A protein surface that sets greasy side chains next to arginines poses a chemical problem: a binder must bury the former without stranding the charges and backbone polar groups nearby. Such a site occurs on the gamma-glutamylcyclotransferase AIG2-like domain-containing protein from an unclassified Candidatus Hadarchaeia organism. All structures and outcomes here came from computer prediction and may not reflect real binding.

The target, possibly one domain of the full protein: MKGRVLFAYEEDIKGVGSGWQFYHIFKKPPHKHEGHVILGRDALKLKGDDGLEANIPYGKIKGLYLGFDEIFKRRMSIFRPLRIRYQTDGGKDTVYLFVGFHRAMYLFSLRAWPIPKTKNGIWLDALKRKV

The starting design, an 88-residue minibinder: GYDELKREVTRLMIAFAKNIPDMTDAKVRRLRKEARRLKRLVEKELRRTGNSKRVRELLGQVNYVLGALDIIEENNREERADRRGGRQ

Predicted starting complex, target first:
């Protein structure tokens, strides 16, 4: 299972902090990377078009949550992020995904209806079966 | 006309944006009612003007608010369900 994804790490979102204004909610969710997410046999893979890569073995996943939190707050987006917390050799990482979204898509379009939805729920269910 | 409708749709967009992040179900209902009212007026103007592009733009803005309100209402339901289910 493979999809386009917009994603960002916790530190990327903390940098957006108080500078994120209400009119940004009419834009795509906050993110730093665009790329692919791949549900592999043994690991979840993130591949950014910018060359960033993450290989997340399912056994290293410590938390899955679809929703807002103290870092990715409700005011930042109307779309709930899929949050993945996982162990690395360097400690713990937290990443926020919007699966099925890409930078070229239109969220606000004169002709687009209905508003696009993420595939985050589908991917949450799939990941829960692997973890 | 168009100028009046544009002002009203702009006011709707501002009211919608101001109520995020505290969009209660009551506020969703109020905003949806106003958005539906404006949608009917914009659709009437669209017919009157022969499908004018600028009026279609207003319709797109109102439809965006309606779709966003549906998403927010779903988020509210999911958060309530998470709290009752002992949120994991």
């Amino acid at each position: 299972m493979k999809g386009r994804v917009l994603f960002a790490y916790e530190e990327d979102i903390k940098g957006v902090g108080s500078g994120w204004q209400f009119y940004h909610i009419f834009k795509k969710p906050p993110h730093k990377h665009e790329g692919h997410v791949i549900l592999g046999r043994d690991a979840l893979k993130l591949k950014g078009d910018d060359g960033l890569e993450a290989n997340i073995p399912y056994g290293k996943i410590k938390g899955l949550y679809l929703g807002f939190d103290e870092i990715f707050k409700r005011r930042m987006s109307i779309f709930r992020p899929l949050r993945i917390r996982y162990q690395t050799d360097g400690g713990k990482d937290t990443v926020y995904l919007f699966v099925g979204f890409h930078r070229a898509m239109y969220l606000f379009s004169l002709r687009a209806w209905p508003i696009p939805k993420t595939k985050n729920g589908i991917w949450l269910d799939a990941l829960k079966r692997k973890v | 006309g168009y100028d009046e409708l544009k002002r009203e749709v702009t006011r709707l967009m501002i009211a919608f944006a101001k109520n995020i992040p505290d969009m209660t179900d009551a506020k969703v209902r109020r905003l949806r009612k106003e958005a539906r009212r404006l949608k009917r007026l914009v659709e009437k103007e669209l017919r009157r003007t022969g499908n004018s592009k600028r009026v279609r733009e207003l319709l797109g803005q109102v439809n965006y608010v309606l779709g966003a309100l549906d998403i927010i209402e779903e988020n509210n339901r999911e958060e309530r369900a998470d709290r009752r289910g002992g949120r994991q």

The binder met the target with its first and third helices. Each mutant carried two mutations in the binder and was compared with the current lead, initially the starting design.

The first mutant combined G67L and N75Q in helix 3. G67 had grazed target I115, while N75 had rested against target F68 and hydrogen-bonded to R80 and the I78 backbone. The change was predicted to hurt binding. No reliable bound arrangement emerged, so new contacts could not be read. Both residues had grown, and crowding at either was possible.

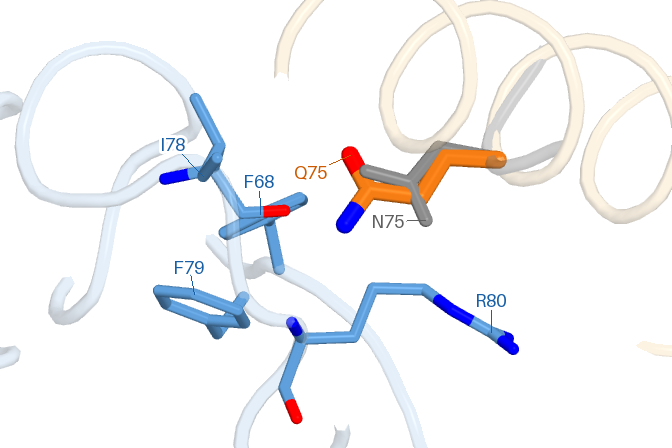
N75Q laid onto the starting pose near target F68, I78, F79 and R80, with the old side chain gray, the new one orange and target residues blue. Here and below, any dashes link polar atoms that lie close in one sampled model; the text follows the consensus of the predictions, so the two can differ.

I72V and E78Q came next, at positions that had packed against target I78 and R80, respectively. The computed result was a gain, and this mutant became the current lead. V72 only brushed target R74 and I78, Q78 stayed against R80, and binder F16 now reached target I78. Trimming position 72 may have let the helices settle differently, although neither mutation was tested alone.

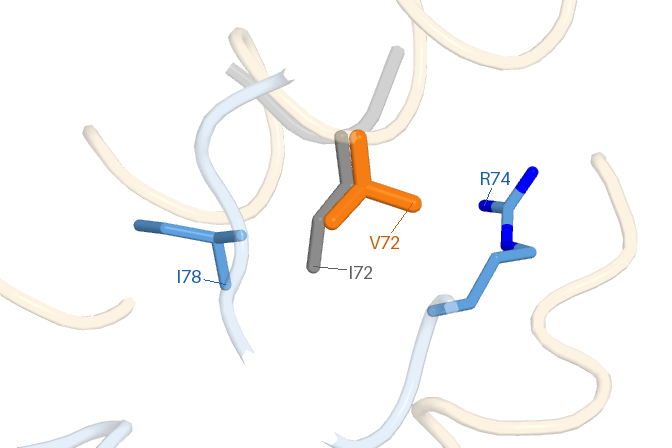
I72V beside target R74 and I78.

G60V was paired with E79Q. G60 had lightly touched target F108, and E79 had formed a salt bridge with target R74. The modelled association seemed to deteriorate. V60 found target L110 and R111, but Q79 offered R74 only a hydrogen bond. The lost charge pairing may have outweighed the added packing.

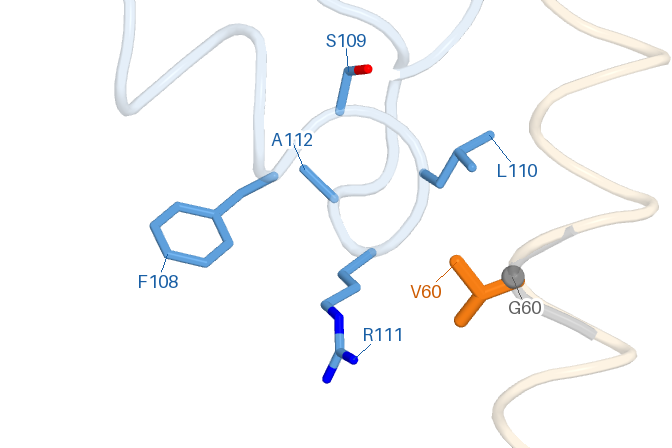
G60V near target F108, L110 and R111.

I20E and A68V altered a helix 1 residue lying against target I25 and R75 and a helix 3 residue lying against target I78. The mutant was expected to rank alongside the current lead and was not kept. E20 hydrogen-bonded to target H24, V68 added target I115, and binder D22 gained a salt bridge with target R75. Binder F16, however, left target F26 and I78, so gains and losses may have cancelled.

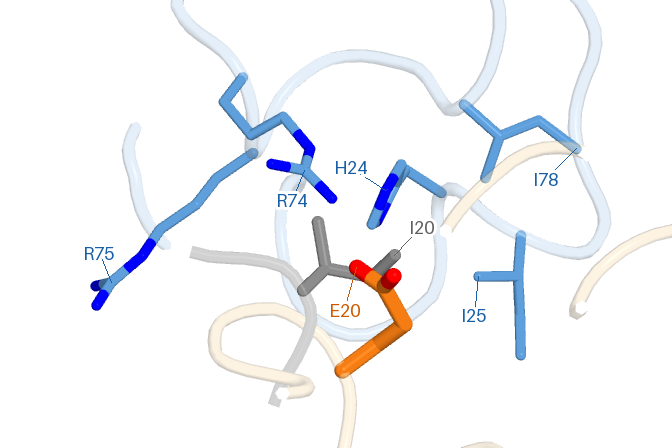
I20E among target H24, I25, R74, R75 and I78.

Y64F and E79D each removed very little. Y64 had packed against target F26, F108 and I115 while hydrogen-bonding to the I25 backbone, and E79 had paired with target R74. The change was predicted to weaken binding. D79 kept the salt bridge with less packing, whereas F64, lacking a hydroxyl, lost the hydrogen bond and traded F108 for L110. That hydroxyl may have helped to position the ring.

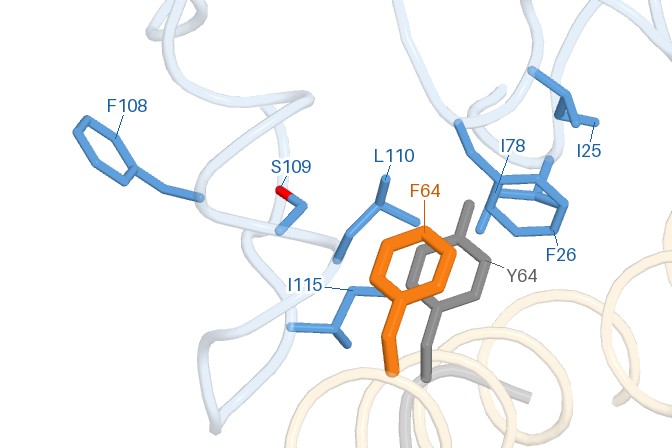
Y64F near target I25, F26, F108, L110 and I115.

I20W and G67F introduced aromatic rings where isoleucine had touched target I25 and R75 and glycine had skimmed target I115. The prediction was a loss, with no dependable pose. Either ring may have been too bulky, and both enlargements of position 67 had now accompanied an uncertain complex.

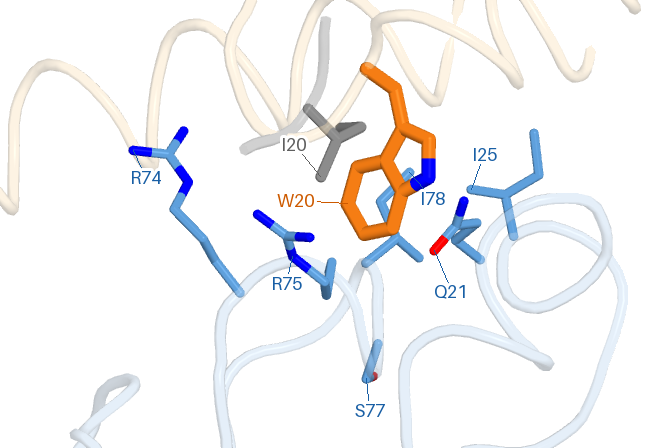
I20W near target Q21, I25, R74, R75 and I78.

R56K was combined with N75E. R56 had scarcely met target L110, while N75 had hydrogen-bonded to target R80 and the I78 backbone. The computed association seemed to deteriorate sharply, and the binder could not be placed with confidence. Glutamate might look like a good partner for arginine, but it is longer than asparagine and lacks the amide's hydrogen-bond donor, a plausible cause of the loss.

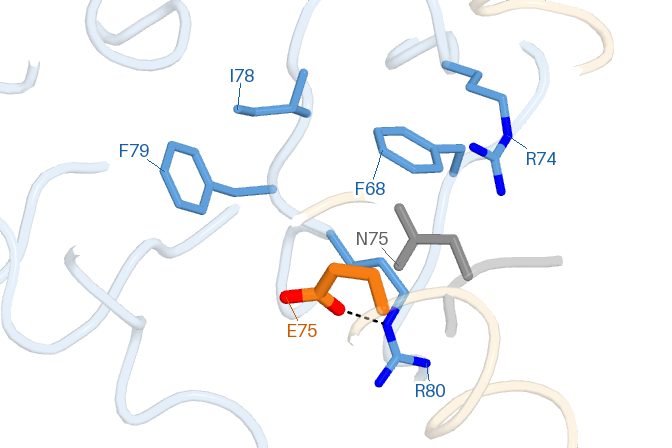
N75E beside target F68, R74, I78, F79 and R80.

Q61D and N75L changed a glutamine resting on target F108 and the asparagine bonded to target I78 and R80. The mutant was predicted to rank far below the current lead, and its pose was unresolved. Leucine is close to asparagine in size but its side chain cannot hydrogen-bond. A charge placed beside the F108 ring could also have contributed.

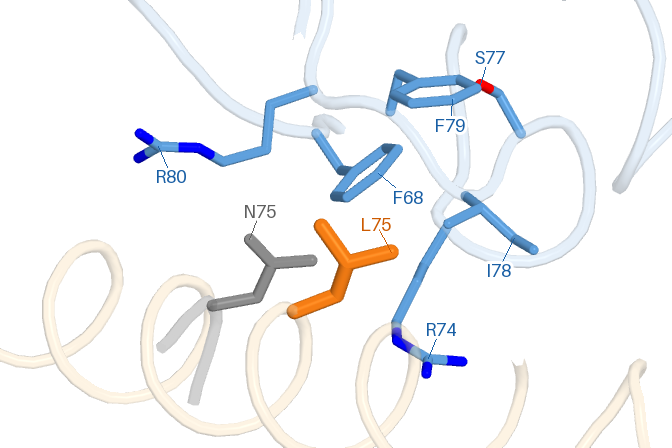
N75L beside target F68, S77, I78, F79 and R80.

E57V and G85S affected two helix 3 residues with no persistent target contact in the current lead. The change was predicted to help binding, and both mutations were carried forward. V57 packed against target L110, while S85 still had no steady partner. A nonpolar side chain probably suited the leucine better than a carboxylate had, although replacing a flexible glycine might also have steadied the helix.

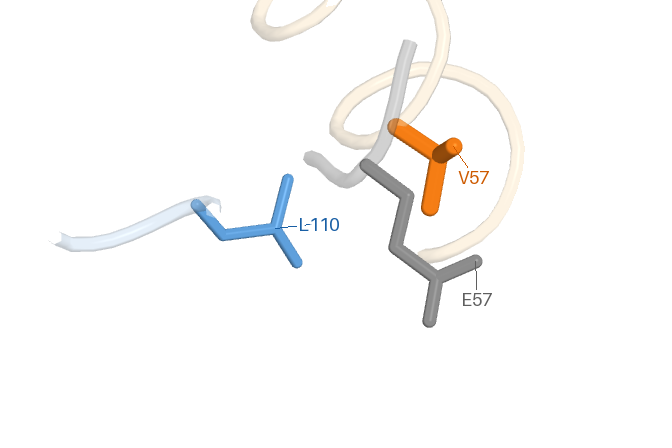
E57V beside target L110.

V57L and N75I followed, replacing the valine against target L110 and the asparagine bonded to target I78 and R80. The computed result was a large loss, without a trustworthy pose. Isoleucine branches close to the backbone and has no polar side-chain atoms, so it was the likelier culprit, but the effect of L57 could not be separated.

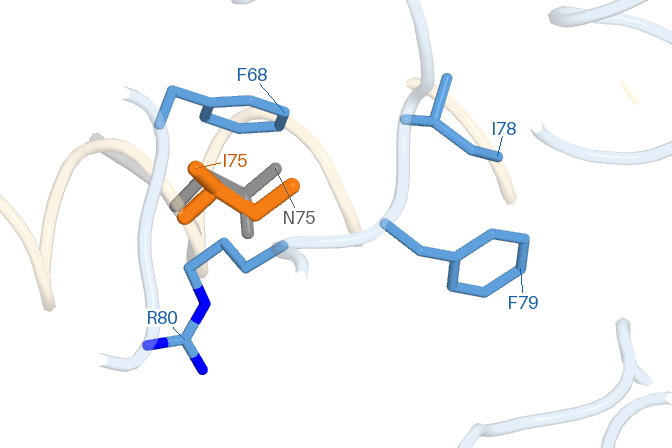
N75I laid onto the earlier design's pose near target F68, I78, F79 and R80.

N19Q and I20L lay side by side in helix 1. N19 had made no lasting contact, and I20 had touched target I25 and R75. The modelled association seemed to improve, making this mutant the current lead. Q19 likewise had no steady partner, while L20 kept I25 and exchanged R75 for I78. Leucine's different branching probably let it span the two target isoleucines, though Q19 may have shared in the gain.

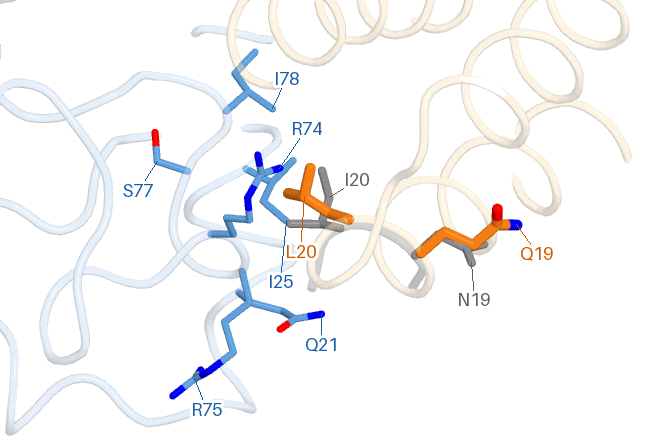
I20L and N19Q near target Q21, I25, R75 and I78.

M13Y was tried with Y64H. M13 had rested on target F26, and Y64 had lain among target I25, F26, L107, F108 and I115, bonded to the I25 backbone. The mutant was expected to rank far below the current lead. Y13 added F108, but H64 abandoned I25, F26 and I115, bonding instead to the backbone of target Y106 and L107. The smaller, more polar ring apparently filled this hydrophobic pocket poorly.

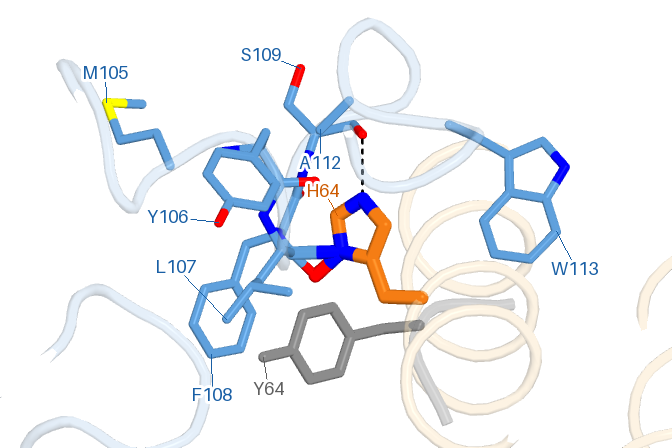
Y64H near target Y106, L107, F108 and W113.

D3E in helix 1 and K44A in helix 2 changed residues that had not steadily touched the target. The change was predicted to be neutral for binding and was not retained. Neither replacement formed a lasting contact, consistent with positions outside the interface.

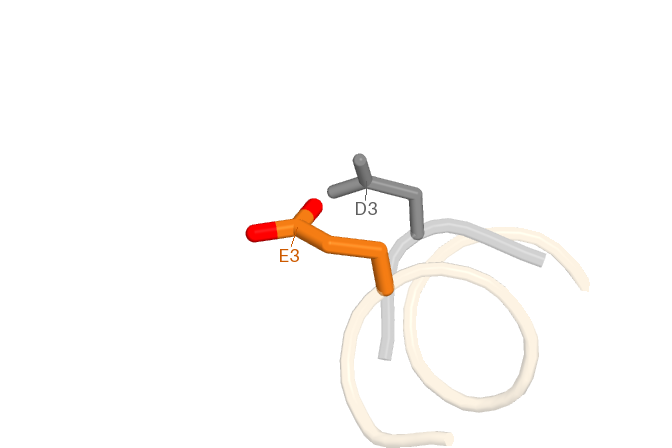
D3E, with no target residue close enough to be drawn.

L20V and N75Q shortened the leucine spanning target I25 and I78 and lengthened the asparagine bonded to target I78 and R80. The prediction was a large loss. V20 reached only I25, whereas Q75 hydrogen-bonded to the backbone of both I78 and R80. The missing packing may have been costly, but glutamine had now appeared in two weaker mutants, suggesting that an amide also needed the right reach.

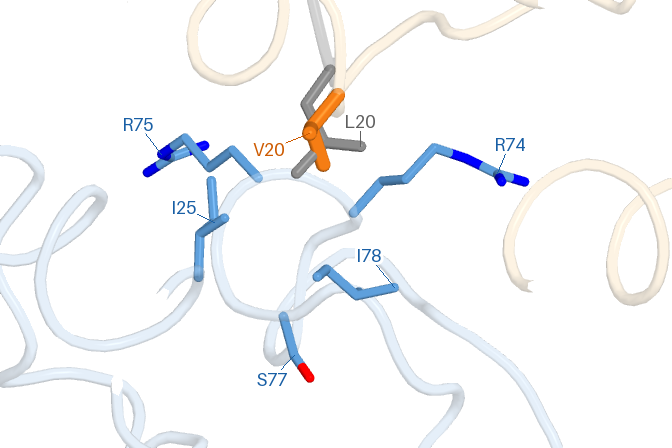
L20V near target I25, R75 and I78.

Y64E was paired with D82T. Y64 had occupied the pocket around target I25, F26, L107, F108 and I115, while D82 had grazed target Y65 and L66. The computed association seemed to deteriorate greatly. E64 retained only F26, T82 had no steady contact, and the binder shifted, breaking hydrogen bonds from its N75 and N76 to target R80 and R74. A charge in a greasy pocket probably unsettled the wider interface.

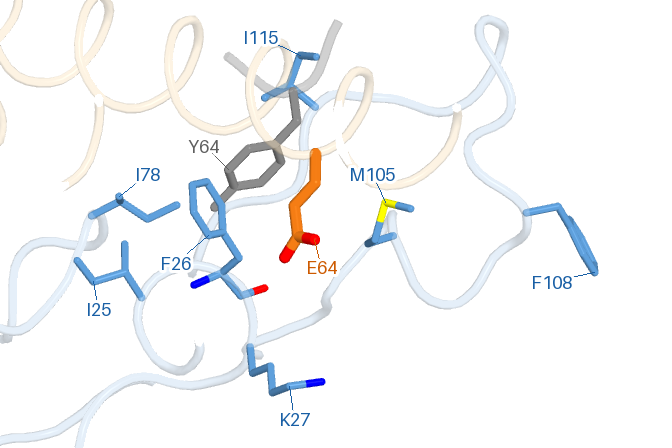
Y64E near target I25, F26, F108 and I115.

A17L and N75F enlarged two residues. A17 had packed against target F22 and made a backbone hydrogen bond to target Q21, and N75 had bonded to target I78 and R80. The mutant was predicted to rank far below the current lead, and no credible pose was found. Phenylalanine could not supply the amide's bonds, and either side chain may have held the surfaces apart.

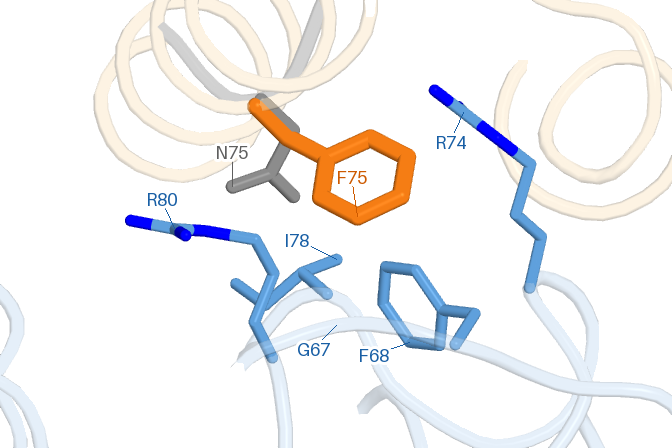
N75F laid onto the earlier design's pose near target F68, R74, I78 and R80.

L20Y and A68V replaced two residues that shared target I78, with L20 also touching target I25. The change was predicted to hurt binding severely. Y20 packed widely and hydrogen-bonded to the backbone of target R74 and S77, while V68 stayed on I78. Yet binder F16 lost I78, and binder Y64 lost its bond to the I25 backbone. Since A68V had appeared in a neutral mutant, the bulky tyrosine was the likelier cause, gaining contacts at its neighbours' expense.

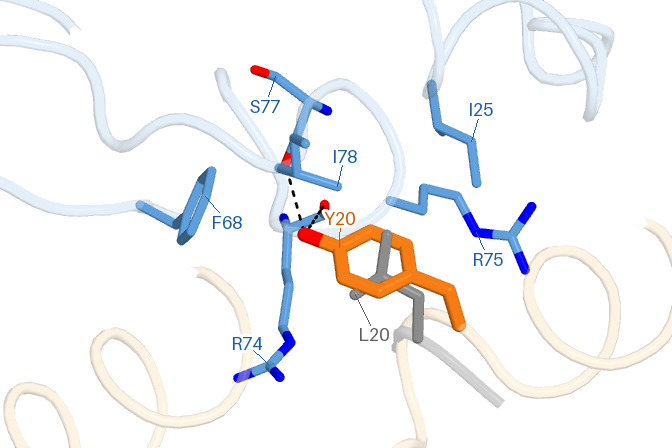
L20Y among target I25, R74, R75, S77 and I78.

A68L and I71W altered neighbouring turns of helix 3, where A68 had touched target I78 and I71 had packed against target I78, F79 and I115. The computed result was a large loss, and the bound arrangement was uncertain. Together, the larger side chains probably overfilled an already close fit.

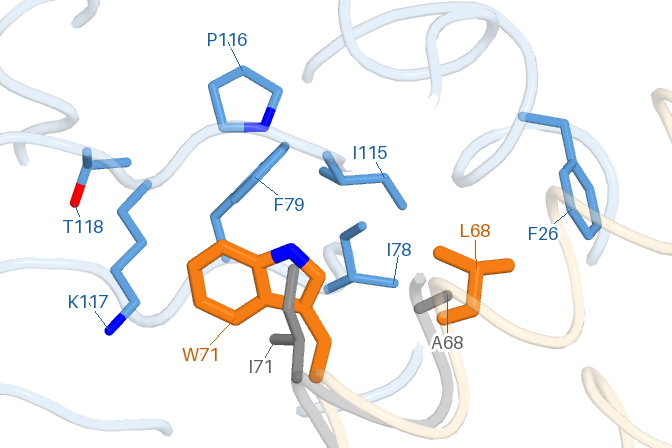
I71W and A68L near target F26, I78, F79, I115 and P116.

The best design overall carried N19Q, I20L, E57V, I72V, E78Q and G85S. It was predicted to bind far better than the starting design, with a confidently modelled interface.

The final sequence: GYDELKREVTRLMIAFAKQLPDMTDAKVRRLRKEARRLKRLVEKELRRTGNSKRVRVLLGQVNYVLGALDIVEENNRQERADRRSGRQ

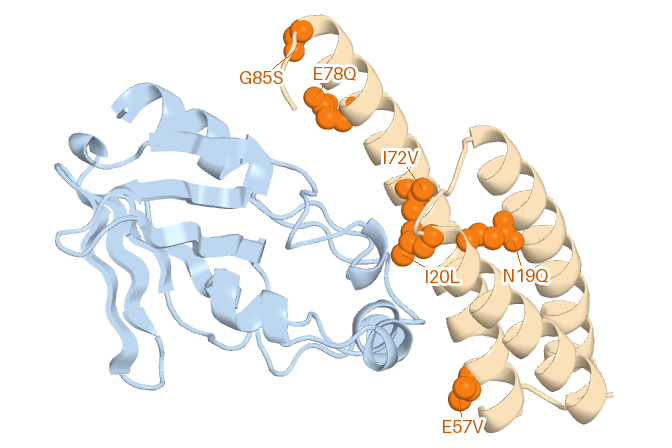
The whole final complex, with the target pale blue, the binder pale orange and side chains that differ from the start shown as orange spheres.

For this target, the predictions favored a closely fitted hydrophobic surface flanked by precise polar contacts. Binder M13, F16, A17 and L20 covered target F22, I25, F26 and I78, with leucine the preferred shape at position 20. Position 64 called for tyrosine, its ring among target F26, L107, F108 and I115 and its hydroxyl on the I25 backbone. Compact A68 and aliphatic I71 suited the region around target I78, and valine appeared useful at positions 57 and 72.

On the polar side, the predictions favored asparagine at position 75, bonded to target R80 and the I78 backbone, since every mutant that replaced it fared worse. Binder N76 and E79 engaged target R74, and glutamate was the safest choice for that salt bridge. Although paired mutations left individual blame uncertain, the models argued against aromatic bulk at position 20, large residues at 67, joint enlargement of 68 and 71, and loss of the tyrosine at 64. Added contacts were not expected to pay when they displaced those already holding the interface together.